# Recognition of an archaeal MoaD/ThiS protein by an antibody Fv

The target, a MoaD/ThiS family protein from a Desulfurococcaceae archaeon: MVRVIYAGALRELAGVAEDVLRLPGGEVGLGELLRRLVVLRPGLALAERVSPMIWVFVNGRQVLPTDSVRVRDGDTVLLMPPLYEGG

The starting Fv: VH: QVQLVQSGAEVKKPGASVKVSCKASGYTFTYAVMHWVRQAPGQGLEWMGEINLSNGKTNYNEKFNTRVTMTRDTSTSTVYMELSSLRSEDTAVYYCVLELVWNLGGANNYWGQGTTVTVSS VL: DIQLTQSPSFLSASVGDRVTITCSASTSLFSLEWYQQKPGKAPKLLIYTTSELQSGVPSRFSGSGSGTEFTLTISSLQPEDFATYYCHQSDSLPFTFGQGTKLEIK

A model of the two together, with the target as the first chain:
Amino acid sequence: MVRVIYAGALRELAGVAEDVLRLPGGEVGLGELLRRLVVLRPGLALAERVSPMIWVFVNGRQVLPTDSVRVRDGDTVLLMPPLYEGG
Amino acid sequence: QVQLVQSGAEVKKPGASVKVSCKASGYTFTYAVMHWVRQAPGQGLEWMGEINLSNGKTNYNEKFNTRVTMTRDTSTSTVYMELSSLRSEDTAVYYCVLELVWNLGGANNYWGQGTTVTVSS
Amino acid sequence: DIQLTQSPSFLSASVGDRVTITCSASTSLFSLEWYQQKPGKAPKLLIYTTSELQSGVPSRFSGSGSGTEFTLTISSLQPEDFATYYCHQSDSLPFTFGQGTKLEIK
């Protein structure tokens, strides 16, 4: 099980504060996880209107979109807009 | 609109090397991964490896690890795949595939047109 | 490495037929993709995240499955659907494709 937490405006876009997902193989690539979240929470596809880039944290550590990160059972993934959003 | 344009067809002899280019346009050259996939005549698709376009980090399929090198030139938005010590089994169409990582709002993979590499004596 | 095995490898069908292609994985997957490839062209994504239709893909295509067993279905075959179909996983490196299913006109 992986816990995904939506912060700030992403909570409104997702329509929920968090999701819990099963990982059949015990792990998954972060990019694939994010694609599943957009399918589950279509409002996240509008995240670009809120922020040109979201921040992602795995177990409290920020990761970059291209870090080839694997997410595993027991991990917590936090999605948030950058602290500077205008508008 | 994202476009990938690959270099032209190549004919090589066994033991030579080939370097295929893939020029990307229509996106920011950050937050993306370029994959290379090949297809031998009448055969299926085979993932060769990837290069992170933000930092140049690579992951290669172990099958090719000692023979494949992927590089990027951020100033020209071009990625290169070099395969050395060519054999007849390396005859294939080679595709570059751009993955836009964390593209929450749109299409997130784009294929080049393919580059035919023929290895023959 | 995760092995993907498609069934059947070849399929002969008529326009208007319902077609089902299966993909069996050597281990449970989080999600699966389906690609269509026509001769001389690059593969085209049809289905992502097991069941989600890529933008611009006709609604006669659908995907389903979980665990190790997945299907692609074409509800009413059209002339432009004669192609080779591949399943693909990006759960674990190295990423892998099924061997392909060639769909031919009967």

The site includes a helical face, where charged Glu32, Arg35 and Arg36 lie among hydrophobic Leu33, Leu34, Val38 and Val39. Around it are the stretch from Leu23 to Gly29, helical residues from Pro42 to Glu48, loops bearing Ile54 and Thr66, and Arg70 on a strand.

Binder residues are marked HC (heavy chain) or LC (light chain), and unmarked residues belong to the target. Numbering is sequential along each chain. Each step edits the template, meaning the best design so far. All structures and binding effects here come from computation, not experiment.

## Step 1. HC Tyr31→Lys

HC Tyr31, in CDR-H1, rests against Met53 and Pro65. With lysine in its place, predicted affinity is essentially unchanged, and the template stays.

The lysine lies against Thr66 instead, while HC Asn52 loses a hydrogen bond to that residue. Small gains and losses around the interface may cancel.

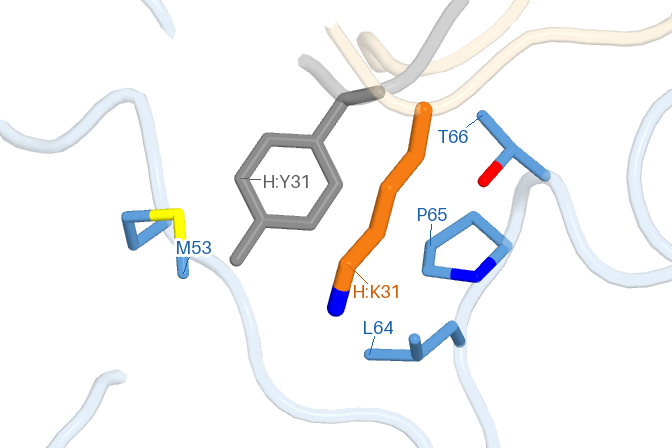
HC Tyr31→Lys near Met53, Pro65 and Thr66, with the old side chain gray, the new one orange and target residues blue. Dashes in these pictures mark polar contacts in a single prediction; the text counts only contacts that most of the models share.

## Step 2. LC Phe30→Pro

The ring of LC Phe30, in CDR-L1, covers Leu23, Pro24, Val28, Glu32, Leu33 and Arg36, and its backbone hydrogen-bonds to Arg36. Predicted affinity rises with proline, and this variant becomes the template.

Proline keeps the backbone bond but otherwise touches only Val28 and Glu32. In CDR-L3, LC Ser90 switches its hydrogen bonding from Glu32 to Arg35, and LC Asp91 bonds to the Gly29 backbone. These adjustments may outweigh the lost packing.

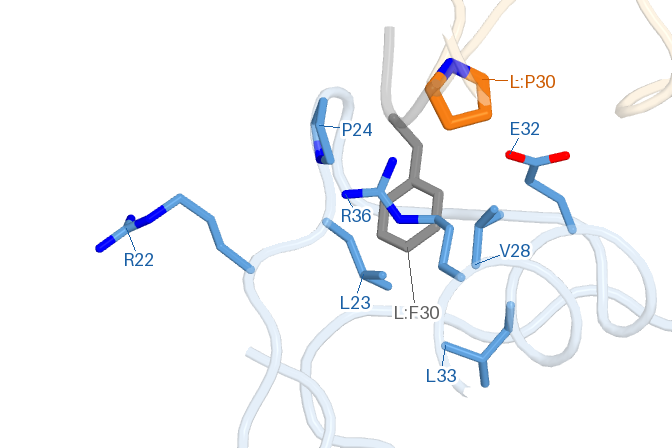
LC Phe30→Pro beside Leu23, Pro24, Val28, Glu32 and Arg36.

## Step 3. HC Tyr31→Asn and HC Asn52→Asp

HC Tyr31 contacts Met53 and Pro65, while HC Asn52, in CDR-H2, hydrogen-bonds to the backbone and side chain of Thr66. Predicted affinity falls sharply, and neither edit is kept.

The variant cannot be placed reliably on the target, so its contacts are unknown. Removing a ring while adding negative charge near Asp67 could be costly, but the effects cannot be separated.

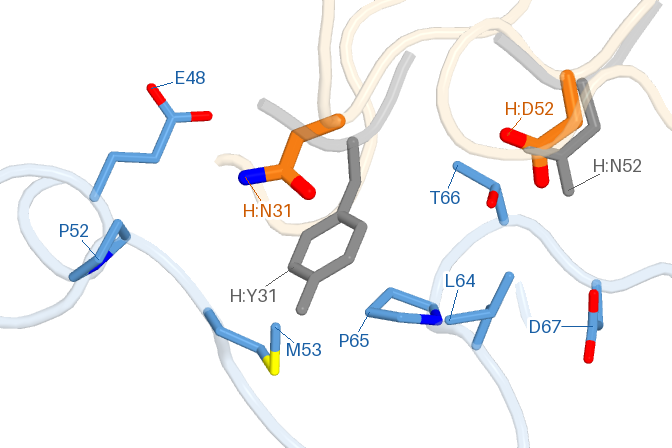
HC Tyr31→Asn and HC Asn52→Asp, laid onto the earlier pose, near Met53, Pro65, Thr66 and Asp67.

## Step 4. LC Ser31→Thr and LC Ser92→Gly

LC Ser31, in CDR-L1, hydrogen-bonds to Glu32, and LC Ser92, in CDR-L3, grazes Arg70. The result is a large fall in predicted affinity, so the template stands.

Again no dependable binding geometry emerges. Threonine's methyl group might crowd the Glu32 contact, or glycine might loosen its loop.

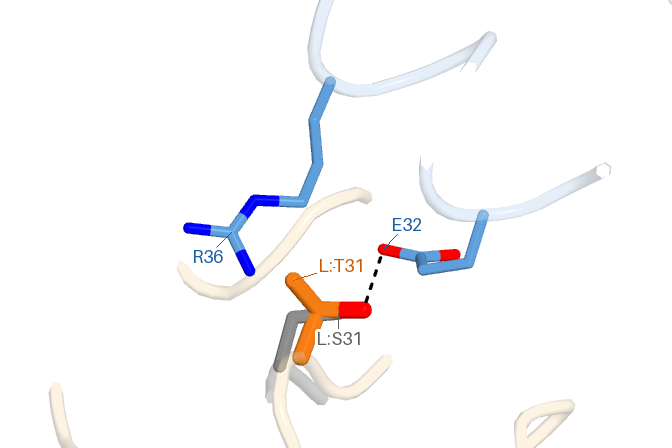
LC Ser31→Thr with Glu32 and Arg36.

## Step 5. LC Ser90→Arg and LC Ser92→Lys

LC Ser90 hydrogen-bonds to Arg35 through backbone and side chain, whereas LC Ser92 hardly reaches Arg70. Predicted affinity rises, and both edits enter the template.

LC Arg90 keeps the backbone bond and lies along Arg35, and LC Lys92 lies along Arg70, each despite a like charge. HC Leu104 gains Pro42, and acidic LC Glu33 is no longer close to Glu32. Added packing and relief of that repulsion plausibly help, though neither edit can be credited alone.

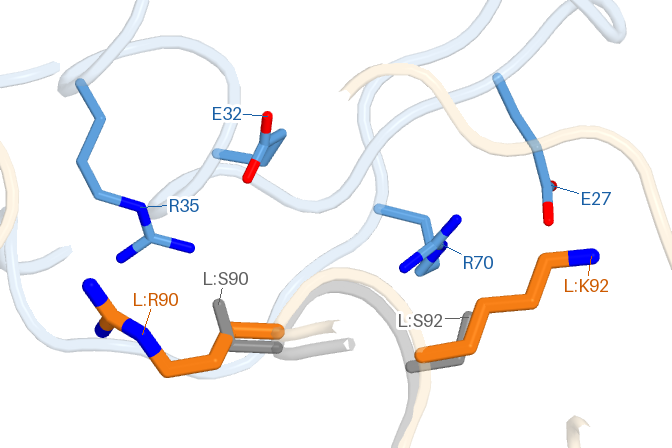
LC Ser90→Arg and LC Ser92→Lys among Glu27, Glu32, Arg35 and Arg70.

## Step 6. LC Pro30→Phe

LC Pro30 touches Val28 and Glu32. When phenylalanine returns, predicted affinity falls, and the template keeps proline.

The ring regains its broad patch and adds Leu21, but the Fv shifts. HC Tyr31 loses a bond to the Ile54 backbone, HC Asn55 leaves Leu64, and HC Trp102 trades Val38 for other partners. The local gain seems to cost the heavy chain its fit.

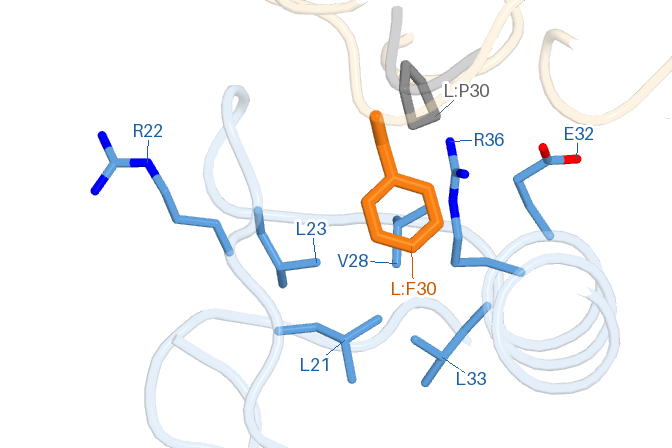
LC Pro30→Phe with Leu21, Leu23, Val28, Glu32 and Arg36.

## Step 7. LC Ser31→Asn

LC Ser31 offers its small hydroxyl to Glu32. Predicted affinity falls with asparagine, and the edit is set aside.

The amide still bonds to Glu32 and adds packing against Glu32 and Arg36. These contacts do not explain the loss, although the position may have little room for a larger polar group.

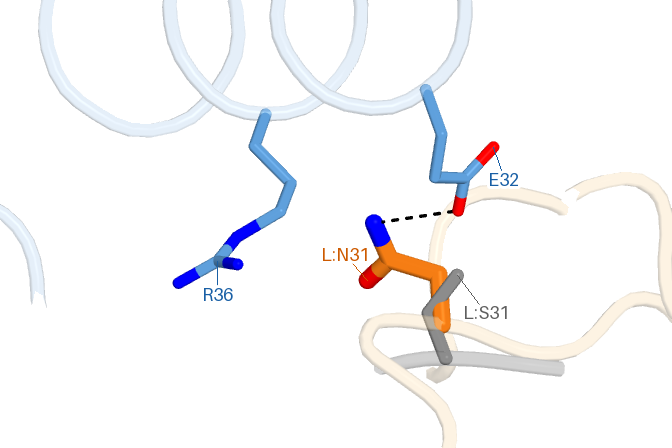
LC Ser31→Asn beside Glu32 and Arg36.

## Step 8. HC Leu104→Tyr and LC Ser31→Asn

HC Leu104, in CDR-H3, sits against Pro42 and Ala45, and LC Ser31 bonds to Glu32. Predicted affinity falls steeply, leaving the template as it is.

LC Asn31 retains the bond, but the tyrosine only brushes Ala45, and HC Trp102 loses Leu34. Since asparagine alone costs less in step 7, the tyrosine probably adds to the damage by fitting poorly where leucine lies.

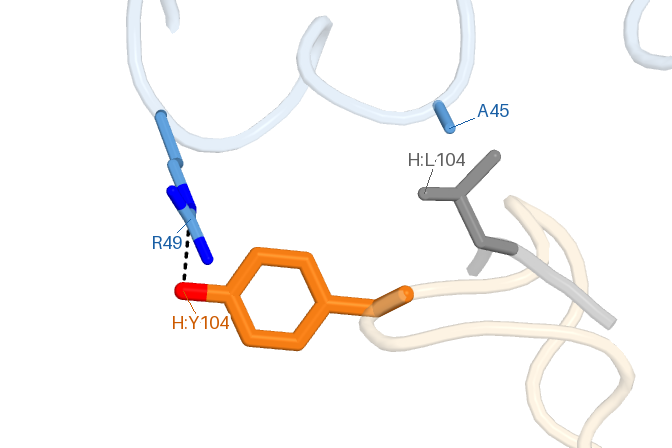
HC Leu104→Tyr near Ala45 and Arg49, with the old binder laid onto the new pose.

## Step 9. HC Ala107→Trp

HC Ala107, in CDR-H3, has no consistent partner on the target. Tryptophan brings a fall in predicted affinity and is not kept.

The indole finds no partner either. HC Val101 gains Thr66, but HC Trp102 loses Val38 and HC Leu104 loses Pro42, suggesting that the bulk disturbs the loop.

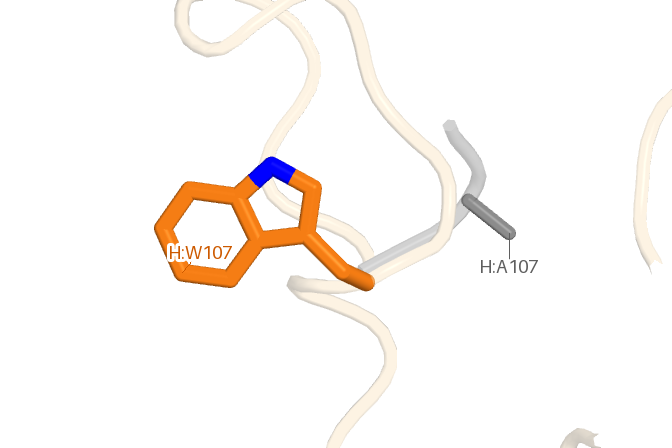
HC Ala107→Trp, with the old binder laid onto the new pose and no target residue close enough to draw.

## Step 10. HC Phe29→Ser and LC Pro30→Phe

HC Phe29, in CDR-H1, makes no lasting target contact, and LC Pro30 touches Val28 and Glu32. Predicted affinity rises greatly, and the pair is carried forward.

HC Ser29 hydrogen-bonds to Glu48, and LC Phe30 recovers its broad patch. HC Tyr31 also meets Glu48, while HC Ser54 and HC Asn55 bond to Thr66 and Asp67 respectively. LC Arg90 loses both its backbone bond to Arg35 and their close approach of like charges.

The phenylalanine alone is unfavorable on the same template in step 6, so the serine makes the difference, perhaps by letting the heavy-chain loops settle while the light-chain ring is in place. Whether it would help as much alongside proline is untested.

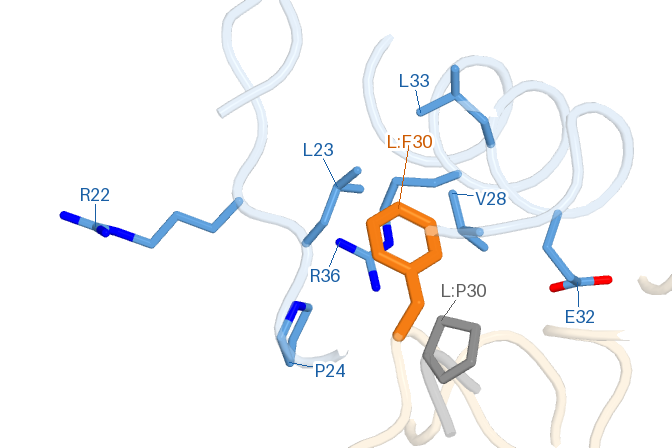
LC Pro30→Phe with Leu23, Pro24, Val28, Glu32, Leu33 and Arg36.

## Step 11. HC Thr30→Asn and LC Leu29→Ser

HC Thr30 bonds to Glu48 through backbone and side chain, and LC Leu29 skims Pro24. Predicted affinity holds about level, so the template is retained.

HC Asn30 keeps the backbone bond and reaches the Pro52 backbone, while LC Ser29 has no steady partner. CDR-H2 loses its bonds to Asp67, but LC Asp91 gains bonds to Gly29 and Arg70, in what looks like an even exchange.

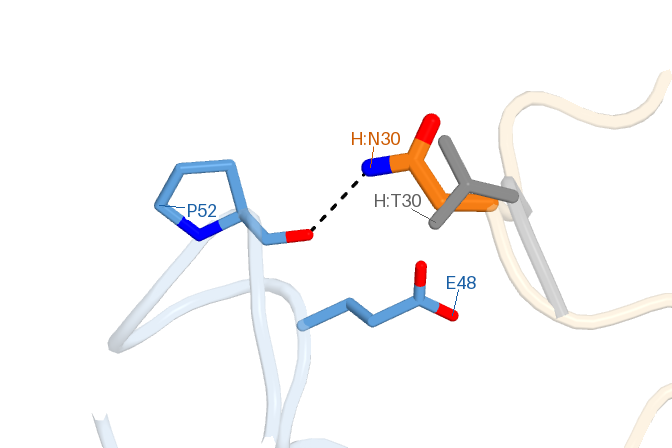
HC Thr30→Asn with Glu48 and Pro52.

## Step 12. LC Arg90→Lys

In this template, LC Arg90 lies against Glu32 and forms a salt bridge with it. Predicted affinity falls with lysine, and arginine stays.

The bridge survives, but the new charge sits near Arg35, which loses its bonds to the backbones of HC Leu100, HC Asn103 and HC Gly105. Arginine's broad guanidinium group may engage Glu32 in a geometry that spares this network.

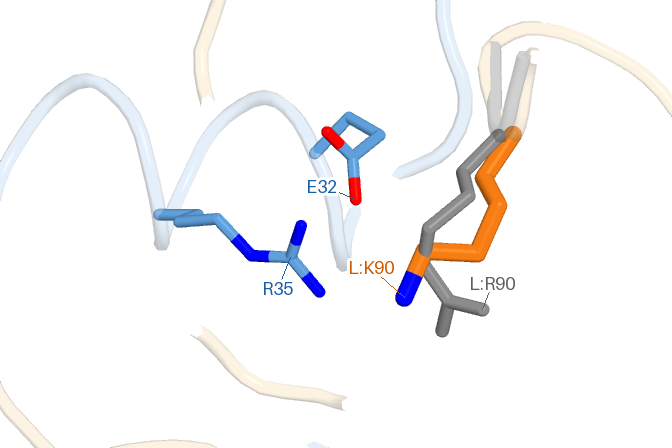
LC Arg90→Lys with Glu32 and Arg35.

## Step 13. HC Ser29→Gly and LC Leu29→Tyr

HC Ser29 bonds to Glu48, and LC Leu29 is in marginal contact with Pro24. Predicted affinity falls, and both edits are dropped.

Glycine has no hydroxyl for Glu48, and tyrosine reaches Pro24 no better than leucine. The CDR-H2 bonds to Asp67 also disappear. Loss of the serine bond is a plausible cause, though not an isolated one.

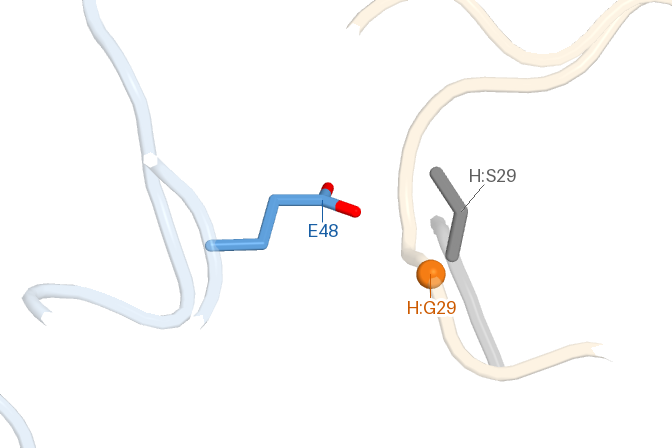
HC Ser29→Gly beside Glu48.

## Step 14. HC Ser54→Glu and LC Ser28→Phe

HC Ser54, in CDR-H2, bonds to Thr66, and LC Ser28, in CDR-L1, touches Pro24. The pair produces a fall in predicted affinity and is not adopted.

The ring reaches Pro24 and Gly25, while glutamate gives up Thr66 to lie against Leu64. HC Asn52 and HC Asn55 both release Asp67, possibly because the new carboxylate repels it.

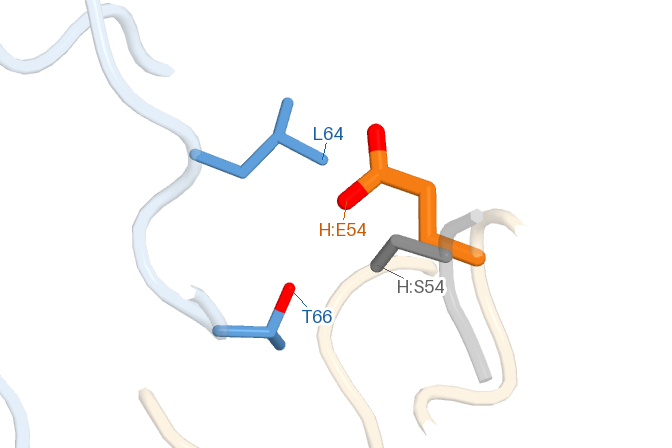
HC Ser54→Glu with Leu64 and Thr66.

## Step 15. HC Tyr31→Arg and LC Ser28→Asn

HC Tyr31 now contacts Glu48, Ile54, Pro65 and Thr66 and bonds to the Ile54 backbone, while LC Ser28 touches Pro24. Predicted affinity falls by a wide margin, and the template is unchanged.

LC Asn28 still touches Pro24. HC Arg31 bonds to the Pro52 and Ile54 backbones and contacts Met53, Ile54 and Pro65, but HC Ser29 and HC Thr30 lose Glu48. Arginine may draw the loop off this anchor. Lysine is tolerated in step 1, perhaps because the anchor has not yet formed.

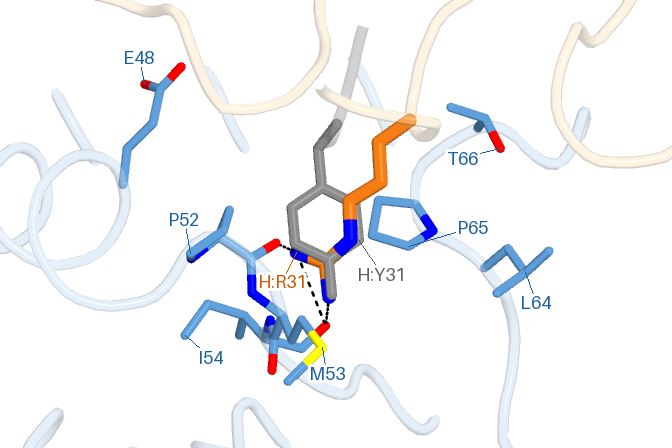
HC Tyr31→Arg among Glu48, Pro52, Met53, Ile54 and Pro65.

## The resulting design

The best design overall comes from step 10: VH: QVQLVQSGAEVKKPGASVKVSCKASGYTSTYAVMHWVRQAPGQGLEWMGEINLSNGKTNYNEKFNTRVTMTRDTSTSTVYMELSSLRSEDTAVYYCVLELVWNLGGANNYWGQGTTVTVSS VL: DIQLTQSPSFLSASVGDRVTITCSASTSLFSLEWYQQKPGKAPKLLIYTTSELQSGVPSRFSGSGSGTEFTLTISSLQPEDFATYYCHQRDKLPFTFGQGTKLEIK

It differs from the start by HC Phe29→Ser, LC Ser90→Arg and LC Ser92→Lys. Its predicted affinity is far higher, and its interface is modelled with confidence.

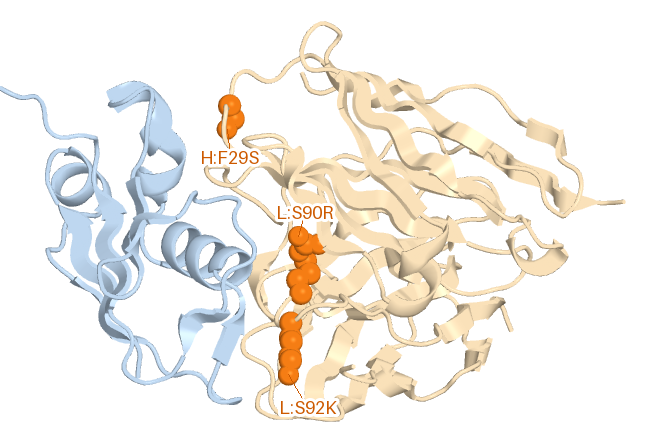
The final complex, with the target pale blue, the binder pale orange and side chains that differ from the start as orange spheres.

## What this target wants

At the center, the predictions favor a hydrophobic CDR-H3 whose backbone holds Arg35. HC Val101 and HC Trp102 span Leu34 and Pro65, and aliphatic HC Leu104 covers Pro42 and Ala45.

On the heavy-chain flank, they favor small polar residues: HC Ser29 and HC Thr30 for Glu48, and neutral HC Asn52, HC Ser54 and HC Asn55 for Thr66 and Asp67. The ring of HC Tyr31 links these patches.

On the light chain, they favor small LC Ser31 and cationic LC Arg90 facing Glu32, with LC Lys92 forming a salt bridge to Glu27. LC Phe30 suits the patch around Leu23 and Val28 when HC Ser29 is present; without that serine, proline fares better.

The predictions disfavor extra bulk at HC positions 104 and 107 or LC position 31, and lysine in place of LC Arg90. Paired edits also caution against acidic residues near Asp67 and changes that detach CDR-H1 from Glu48. A side chain that adds contacts locally can still lower predicted affinity when other loops lose theirs.